# Side-chain swaps in a nanobody against a putative Se/S carrier protein

The target was the putative Se/S carrier protein-like domain-containing protein from Bacillota.

Target sequence: MDESNIEKQKDFYILFHNYTEGLKLEALLKQNKIKYVISPTPRKLSSFCGMSIKYQKKDEERIAVLVKEHDIKIEGFFGI

Starting nanobody, numbered sequentially along the chain: AVQLQASGGGFVQPGGSLRLSCAASGFVFDYFVMGWFRQAPGKEREFVSYITASRGNTYYADSVKGRFTISRDNSKNTVYLQMNSLRAEDTATYYCAKAGGSLDLRRPEEYDYWGQGTQVTVSS

This is the structural model for those sequences.
């Protein structure tokens, strides 16, 4: 019971190096019909850019494959 | 399926060295924090070190700073732990792990996949 309150409430963000890489990532996610939200980067995460992409954990591996295939420069995938 | 295969453990005298390897598969290794933890019999799993994804920044437990070095080779999907100046207190099973969380990477709860471990025994 207690397990479901804490671990299931993490939000997941992709941080990118700059606005250009963010635009490439957004276009790629749209093309592949992957749900995402443009979001201010949470204060707890260090970032070069104040904006990030919030995504659903279930899509993480799929996004990682796409990002690598298209050589999009990201800082990584962050759960908080 | 995510798999983490730790190796390189063994018997070593105090002051000796070992290099642990953790081969990863089933995910895009490049983008995830990797960590090393250890567990001695009867004790809780203890943080040793982690290395961040794109920047490769390294962090260590105080007990191993200056003696252990974590590194990664993204072309081989492998994370390493070079252990120098080993002590009896370092005797443990060493586990590599893939992070799922990002805020307190010293906590085992931030890691969602774990290797089977490799035994390190320092002196008898």
């Amino acid at each position: 019971m207690d397990e479901s309150n804490i671990e299931k409430q993490k939000d997941f963000y992709i941080l990118f190096h700059n606005y250009t890489e963010g635009l490439k990532l957004e276009a790629l996610l749209k093309q592949n019909k992957i749900k995402y939200v443009i979001s201010p980067t949470p204060r707890k995460l260090s970032s070069f850019c104040g904006m990030s992409i919030k995504y659903q954990k279930k899509d993480e591996e799929r996004i990682a494959v796409l990002v690598k295939e298209h050589d999009i420069k990201i800082e990584g995938f962050f759960g908080i | 399926a995510v798999q983490l295969q730790a190796s390189g453990g063994g018997f070593v005298q105090p002051g000796g060295s070992l290099r642990l390897s953790c081969a990863a598969s089933g995910f895009v290794f490049d983008y995830f924090v990797m960590g090393w933890f250890r567990q001695a019999p009867g004790k809780e799993r203890e943080f040793v070190s982690y290395i961040t994804a794109s920047r490769g920044n390294t962090y260590y437990a105080d007990s191993v700073k200056g003696r252990f070095t974590i590194s990664r080779d993204n072309s081989k999907n492998t994370v390493y732990l070079q252990m120098n100046s080993l002590r009896a207190e370092d005797t443990a099973t060493y586990y590599c792990a893939k992070a799922g969380g990002s805020l307190d990477l010293r906590r085992p709860e931030e890691y969602d996949y774990w290797g089977q471990g490799t035994q390190v025994t320092v002196s008898s």

All structures and outcomes here were computed by a model, and none was tested by experiment.

## S102->I

The first swap put isoleucine in place of the binder's CDR3 residue S102, which lay against target F78 and hydrogen-bonded to the backbone of target G79 through both its backbone and its side chain. The mutant was far less likely to bind, by the model.

It could not be placed reliably on the target. The starting interface may have been too fragile to spare the serine hydroxyl or accommodate a bulkier residue.

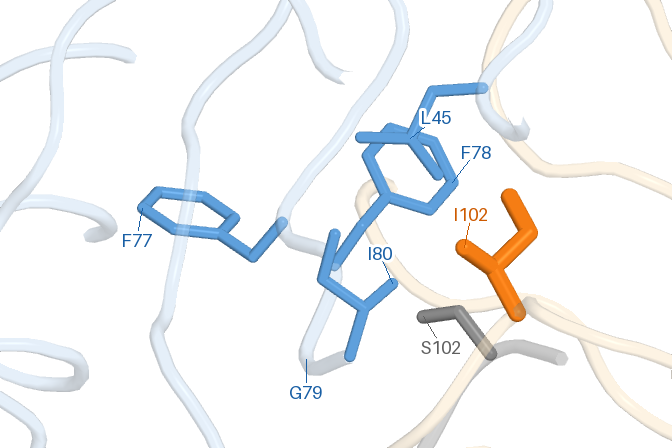
S102->I, with the old side chain in gray, the new one in orange, and target L45, F77, F78, G79 and I80 in blue. Throughout, dashed lines are the polar contacts of just the one model drawn; the text goes by what most predictions agree on, which may be fewer bonds.

## F32->E

In CDR1, binder F32 rested against target E60 and F77. Swapping it for glutamate was predicted to weaken binding greatly.

No dependable complex emerged. Glutamate probably sacrificed aromatic packing on target F77 while bringing a negative charge close to E60.

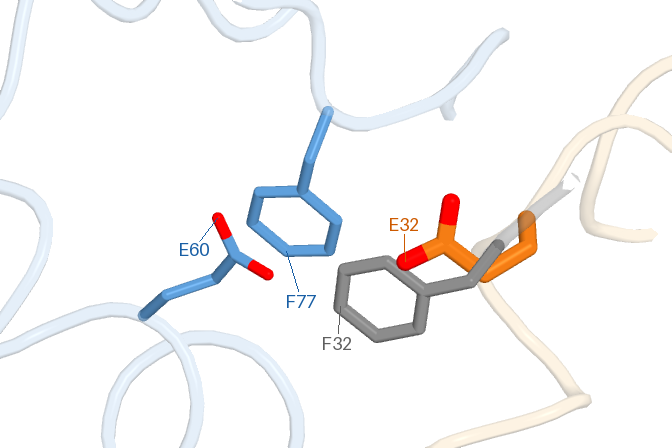
F32->E beside target E60 and F77.

## K98->Y and S102->T

This mutant changed binder K98, which sat near the like-charged target K57, along with S102, the partner of target F78 and G79. It was far inferior by the score.

Its position on the target was uncertain. Any relief of charge repulsion was apparently outweighed, but neither swap could be blamed alone.

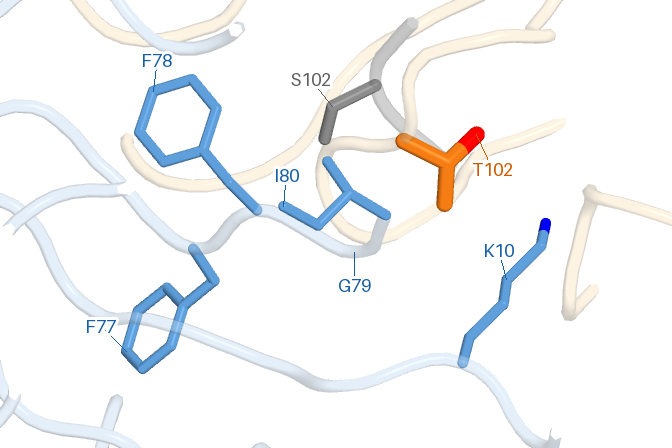
S102->T with target K10, F78, G79 and I80.

## R55->K and S102->P

Lysine replaced the binder's CDR2 residue R55, which touched target F48 and formed a salt bridge with E75, while proline replaced S102 beside target F78 and G79. The pair was predicted to diminish binding sharply.

The model found no convincing arrangement. Proline lacks a backbone NH and may have disrupted pairing with target G79, although the lysine could also have contributed.

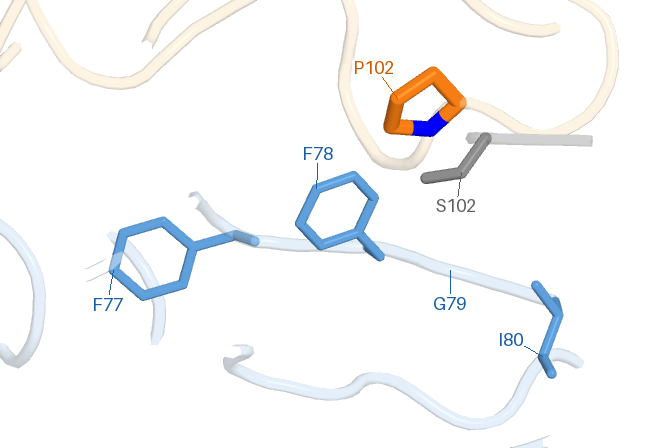
S102->P alongside target F77 through I80.

## F32->Y

This swap added a hydroxyl to binder F32, the ring contacting target E60 and F77. The mutant was expected to be a weaker binder, so the starting design remained the parent sequence.

Y32 kept both contacts and hydrogen-bonded to target E60, but binder S102 lost its hold on target F78 and G79. Accommodating the hydroxyl may have shifted the nanobody at the expense of CDR3.

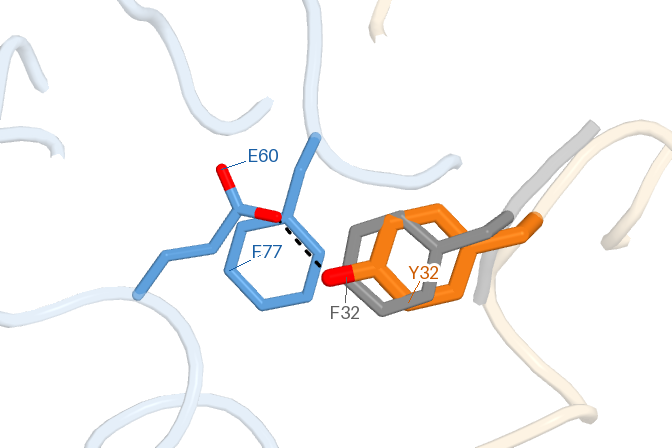
F32->Y next to target E60 and F77.

## A53->P

Binder A53, in CDR2, only grazed target E75. Proline here was predicted to strengthen binding, and the mutant became the parent sequence.

P53 packed against target F78, and binder Y31 gained a backbone hydrogen bond with target F77. The proline ring probably supplied a nonpolar contact while steadying the loop.

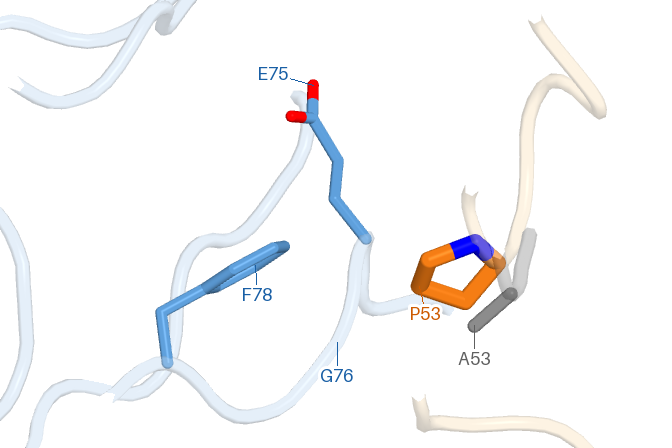
A53->P with target E75, G76 and F78.

## G100->R

Arginine replaced the binder's CDR3 residue G100, which had made only faint contact with target F12 and G79. By the model, this mutant was much less likely to bind than the parent sequence.

R100 lay against target K10 and formed a backbone hydrogen bond with G79. Placing a positive charge beside that lysine plausibly cost more than the bond returned.

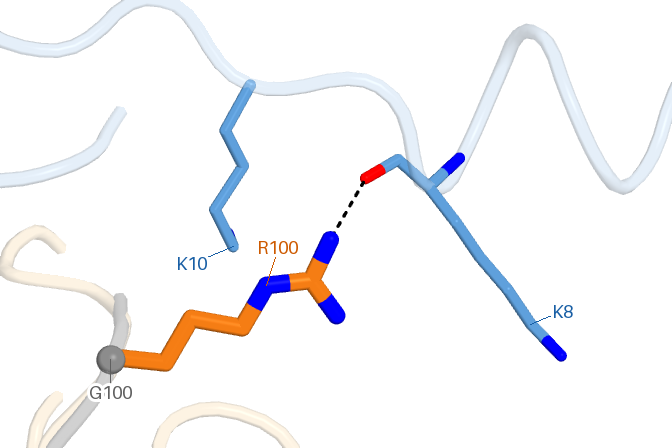
G100->R near target K8 and K10.

## V33->I and G100->F

Two lightly engaged binder residues were enlarged together: V33, which brushed target F78, and G100, at the edge of target F12 and G79. The combination was predicted to boost binding, and both swaps joined P53 in the parent sequence.

I33 now pressed on target F78, while F100 contacted target K10 and F12 and paired with the G79 backbone. Filling space without adding charge probably helped, though this mutant did not separate the two contributions.

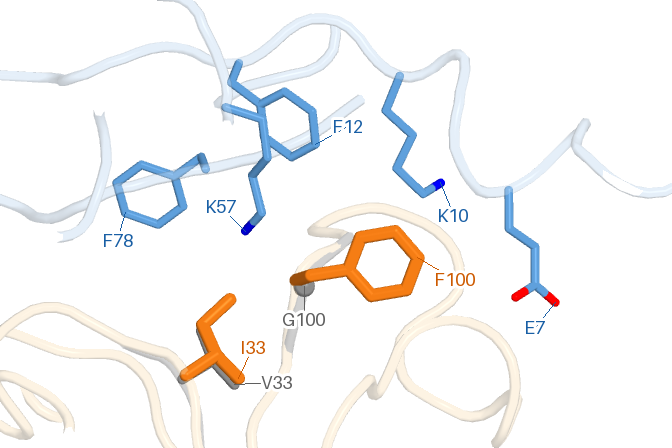
G100->F and V33->I with target K10, F12 and F78.

## S102->I in the P53, I33, F100 background

Binder S102, still touching target F78 and hydrogen-bonded to G79, was again swapped for isoleucine. Predicted binding was essentially unchanged, and the parent sequence kept serine.

I102 lost the side-chain hydrogen bond, retained the backbone one and packed against target L45, F78 and I80. Binder S54 also gained a hydrogen bond to target E75. The intervening swaps had probably secured the interface enough to absorb a previously damaging change.

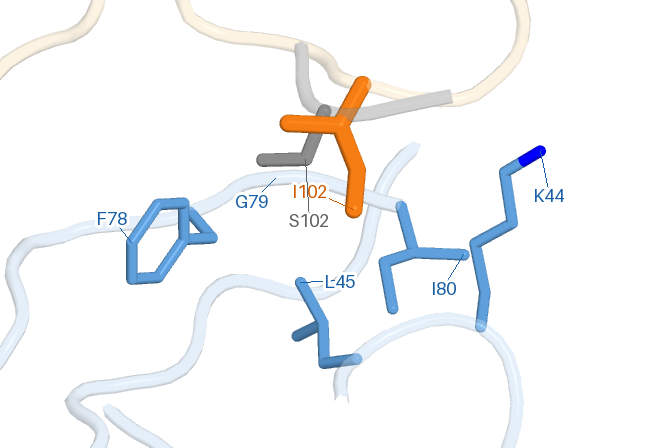
S102->I among target K44, L45, F78, G79 and I80.

## P53->A and F100->G

Two binder residues reverted to their starting identities: P53, which contacted target F78, and F100, which engaged target K10, F12 and G79. By the score, the mutant was greatly inferior to the parent sequence.

Both positions returned to marginal contact. Binder Y31 also lost its backbone bond with target F77, and binder I33 no longer packed against F78. Isoleucine alone thus seemed unable to hold the improved arrangement.

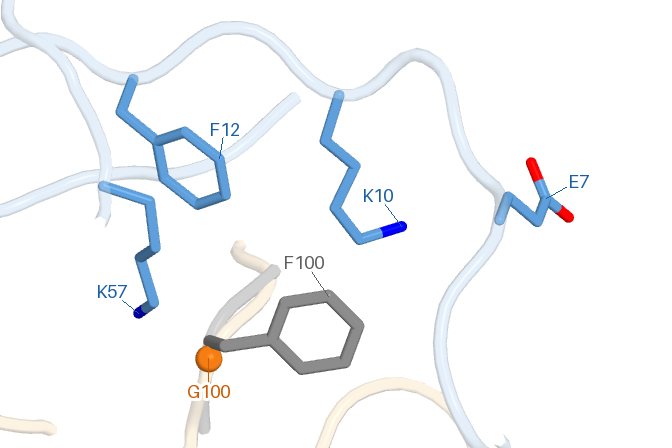
F100->G with target E7, K10, F12 and K57.

## D30->Q

The binder's CDR1 residue D30 formed a salt bridge with target K68. With glutamine in its place, the nanobody was about as likely to bind, by the model, and the swap was not kept.

Q30 scarcely reached the lysine, suggesting that this salt bridge contributed little, as often happens where water competes for charged groups.

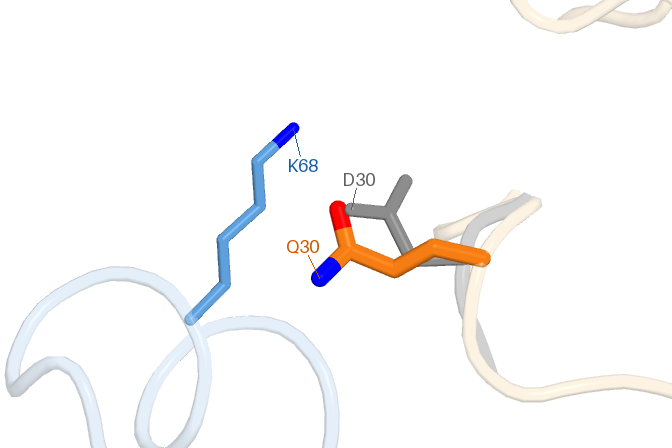
D30->Q beside target K68.

## S54->N and E110->W

Asparagine replaced binder S54, which rested on target E75, and tryptophan replaced binder E110, which formed a salt bridge with target K10. A much weaker binder was expected from this pair.

N54 hydrogen-bonded to the backbone of target I74 and E75, and W110 lay against target K10 and I80. Losing the charge partner of K10 may have outweighed these contacts, but the swaps were not tested separately.

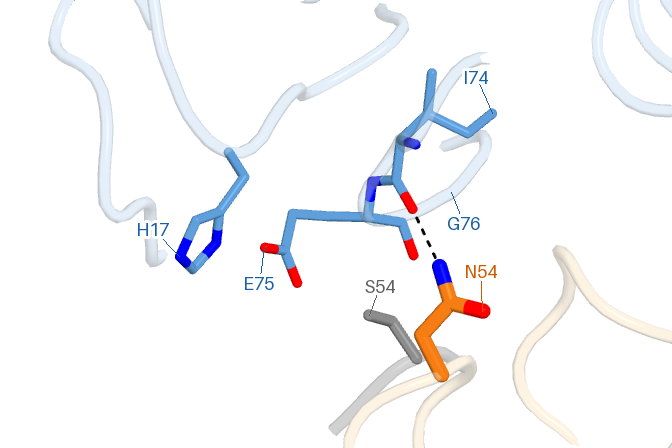
S54->N with target H17, I74, E75 and G76.

## S54->H

Binder S54, in contact with target E75, was next changed alone to histidine. The swap was predicted to weaken binding.

H54 still touched target E75, so the contacts did not explain the decline. A small side chain may simply have fitted this part of the loop better.

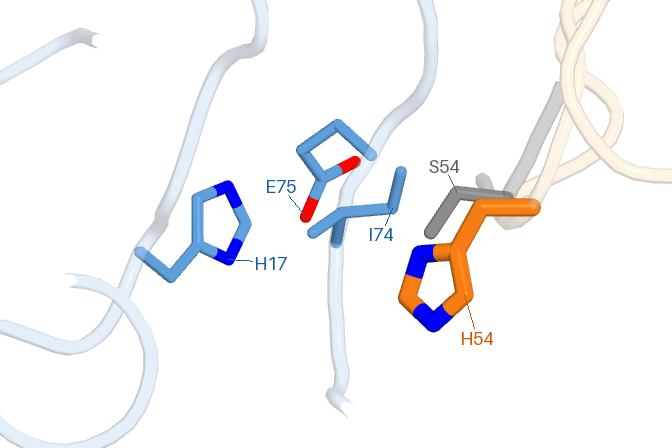
S54->H near target H17, I74 and E75.

## F100->H

Histidine replaced binder F100, which lay against target K10 and F12 and paired with the G79 backbone. The mutant was comparable to the parent sequence by the score, and phenylalanine stayed.

H100 retained only the contact with target K10, so the other interactions appeared dispensable. Set beside the arginine mutant, this suggested that a largely uncharged ring suited the site better than a positive side chain.

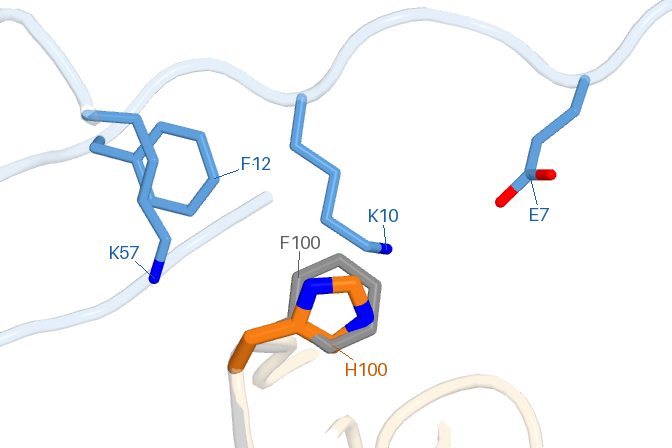
F100->H with target E7, K10, F12 and K57.

## G26->Y and Y31->E

This mutant altered binder G26, which skimmed target E61, and binder Y31, which nestled among target A64, V67, K68, I74 and F77 and paired with the F77 backbone. Together the swaps were predicted to diminish binding severely.

No reliable binding geometry was obtained. Exchanging an aromatic ring for a charge in a mostly nonpolar pocket was a likely cause, although an effect of Y26 could not be excluded.

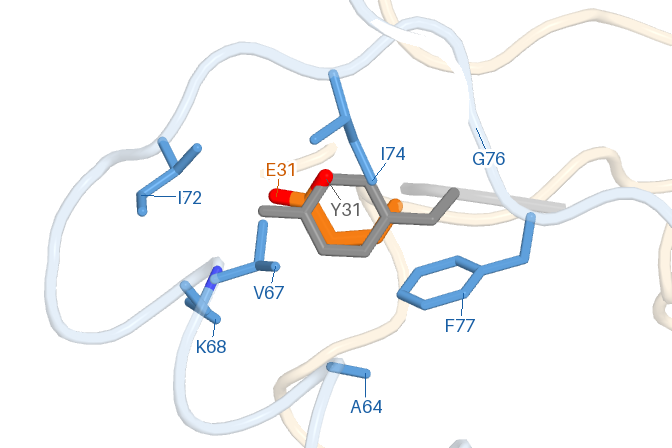
Y31->E among target A64, V67, K68, I74 and F77.

## L103->D

In CDR3, binder L103 leaned on target K44 and I80. Aspartate here was expected to make a stronger binder, and it entered the parent sequence.

D103 formed salt bridges with target K10 and K44 while still touching I80. Matching these positive charges apparently outweighed the loss of the hydrogen bond from the binder's S102 side chain to target G79.

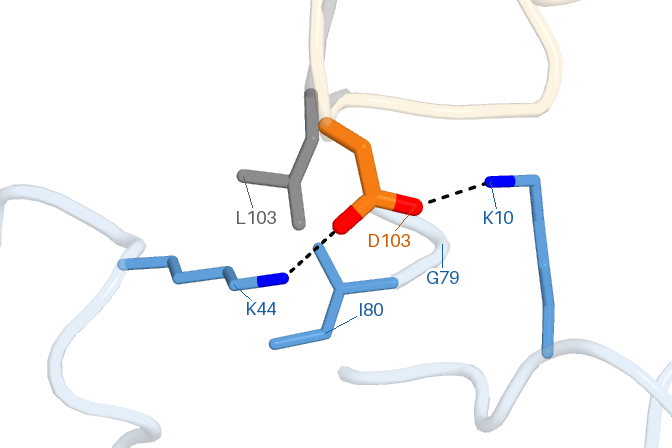
L103->D with target K10, K44, G79 and I80.

## Y31->F

Phenylalanine replaced binder Y31, which filled the pocket of target A64, V67, K68, I74 and F77 and now hydrogen-bonded to the backbones of both K68 and F77. The swap was predicted to leave binding about the same, and tyrosine was retained.

F31 preserved everything except the hydrogen bond to target K68, and binder D30 gained packing against that lysine. The ring therefore seemed to matter more than its hydroxyl.

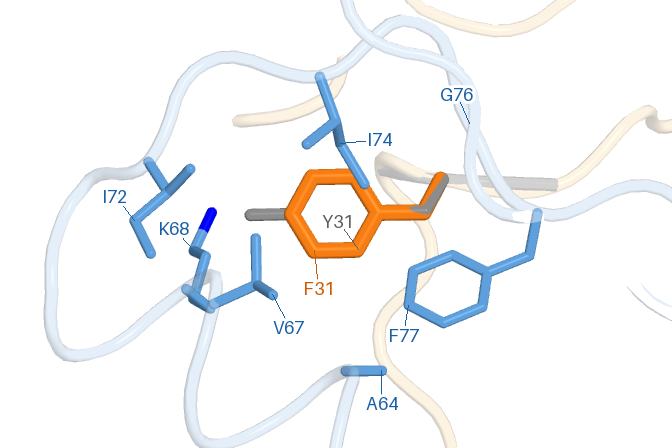
Y31->F among target A64, V67, K68, I74 and F77.

## A53->P, V33->I, G100->F and L103->D together

The best design carried these four swaps. By the model, it was far more likely to bind than the starting nanobody, and its interface was predicted with confidence.

Final sequence: AVQLQASGGGFVQPGGSLRLSCAASGFVFDYFIMGWFRQAPGKEREFVSYITPSRGNTYYADSVKGRFTISRDNSKNTVYLQMNSLRAEDTATYYCAKAFGSDDLRRPEEYDYWGQGTQVTVSS

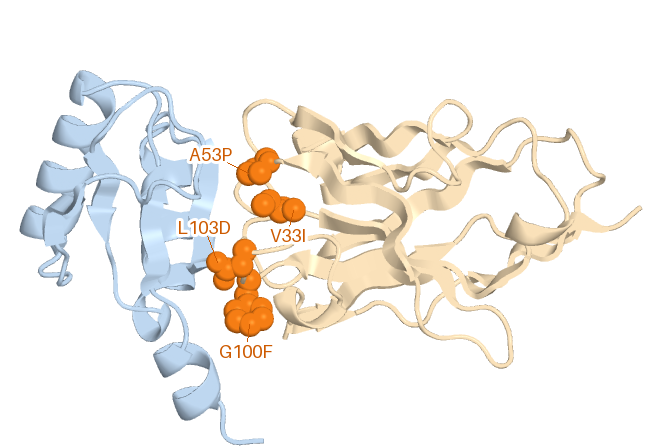
The final complex, with the target in pale blue, the binder in pale orange and side chains that differ from the start as orange spheres.

The predictions favored a binder that paired with the backbone of the target strand at E75, F77 and G79 and covered the neighboring nonpolar side chains. In the binder, that meant tyrosine or phenylalanine at 31, phenylalanine at 32, and proline at 53, which shared target F78 with I33. Near target K10 and K44, they favored a largely neutral ring at binder position 100, aspartate at 103 and possibly glutamate at 110. Serine was the safest choice at 54 and 102, while position 30 tolerated losing its charge.

The predictions argued against arginine at 100, glutamate or tyrosine at 32, histidine at 54 and, less certainly, a negative charge at 31. Isoleucine at 102 was tolerated only after the surrounding interface had improved, and an extra hydrogen bond was no guarantee of stronger predicted binding.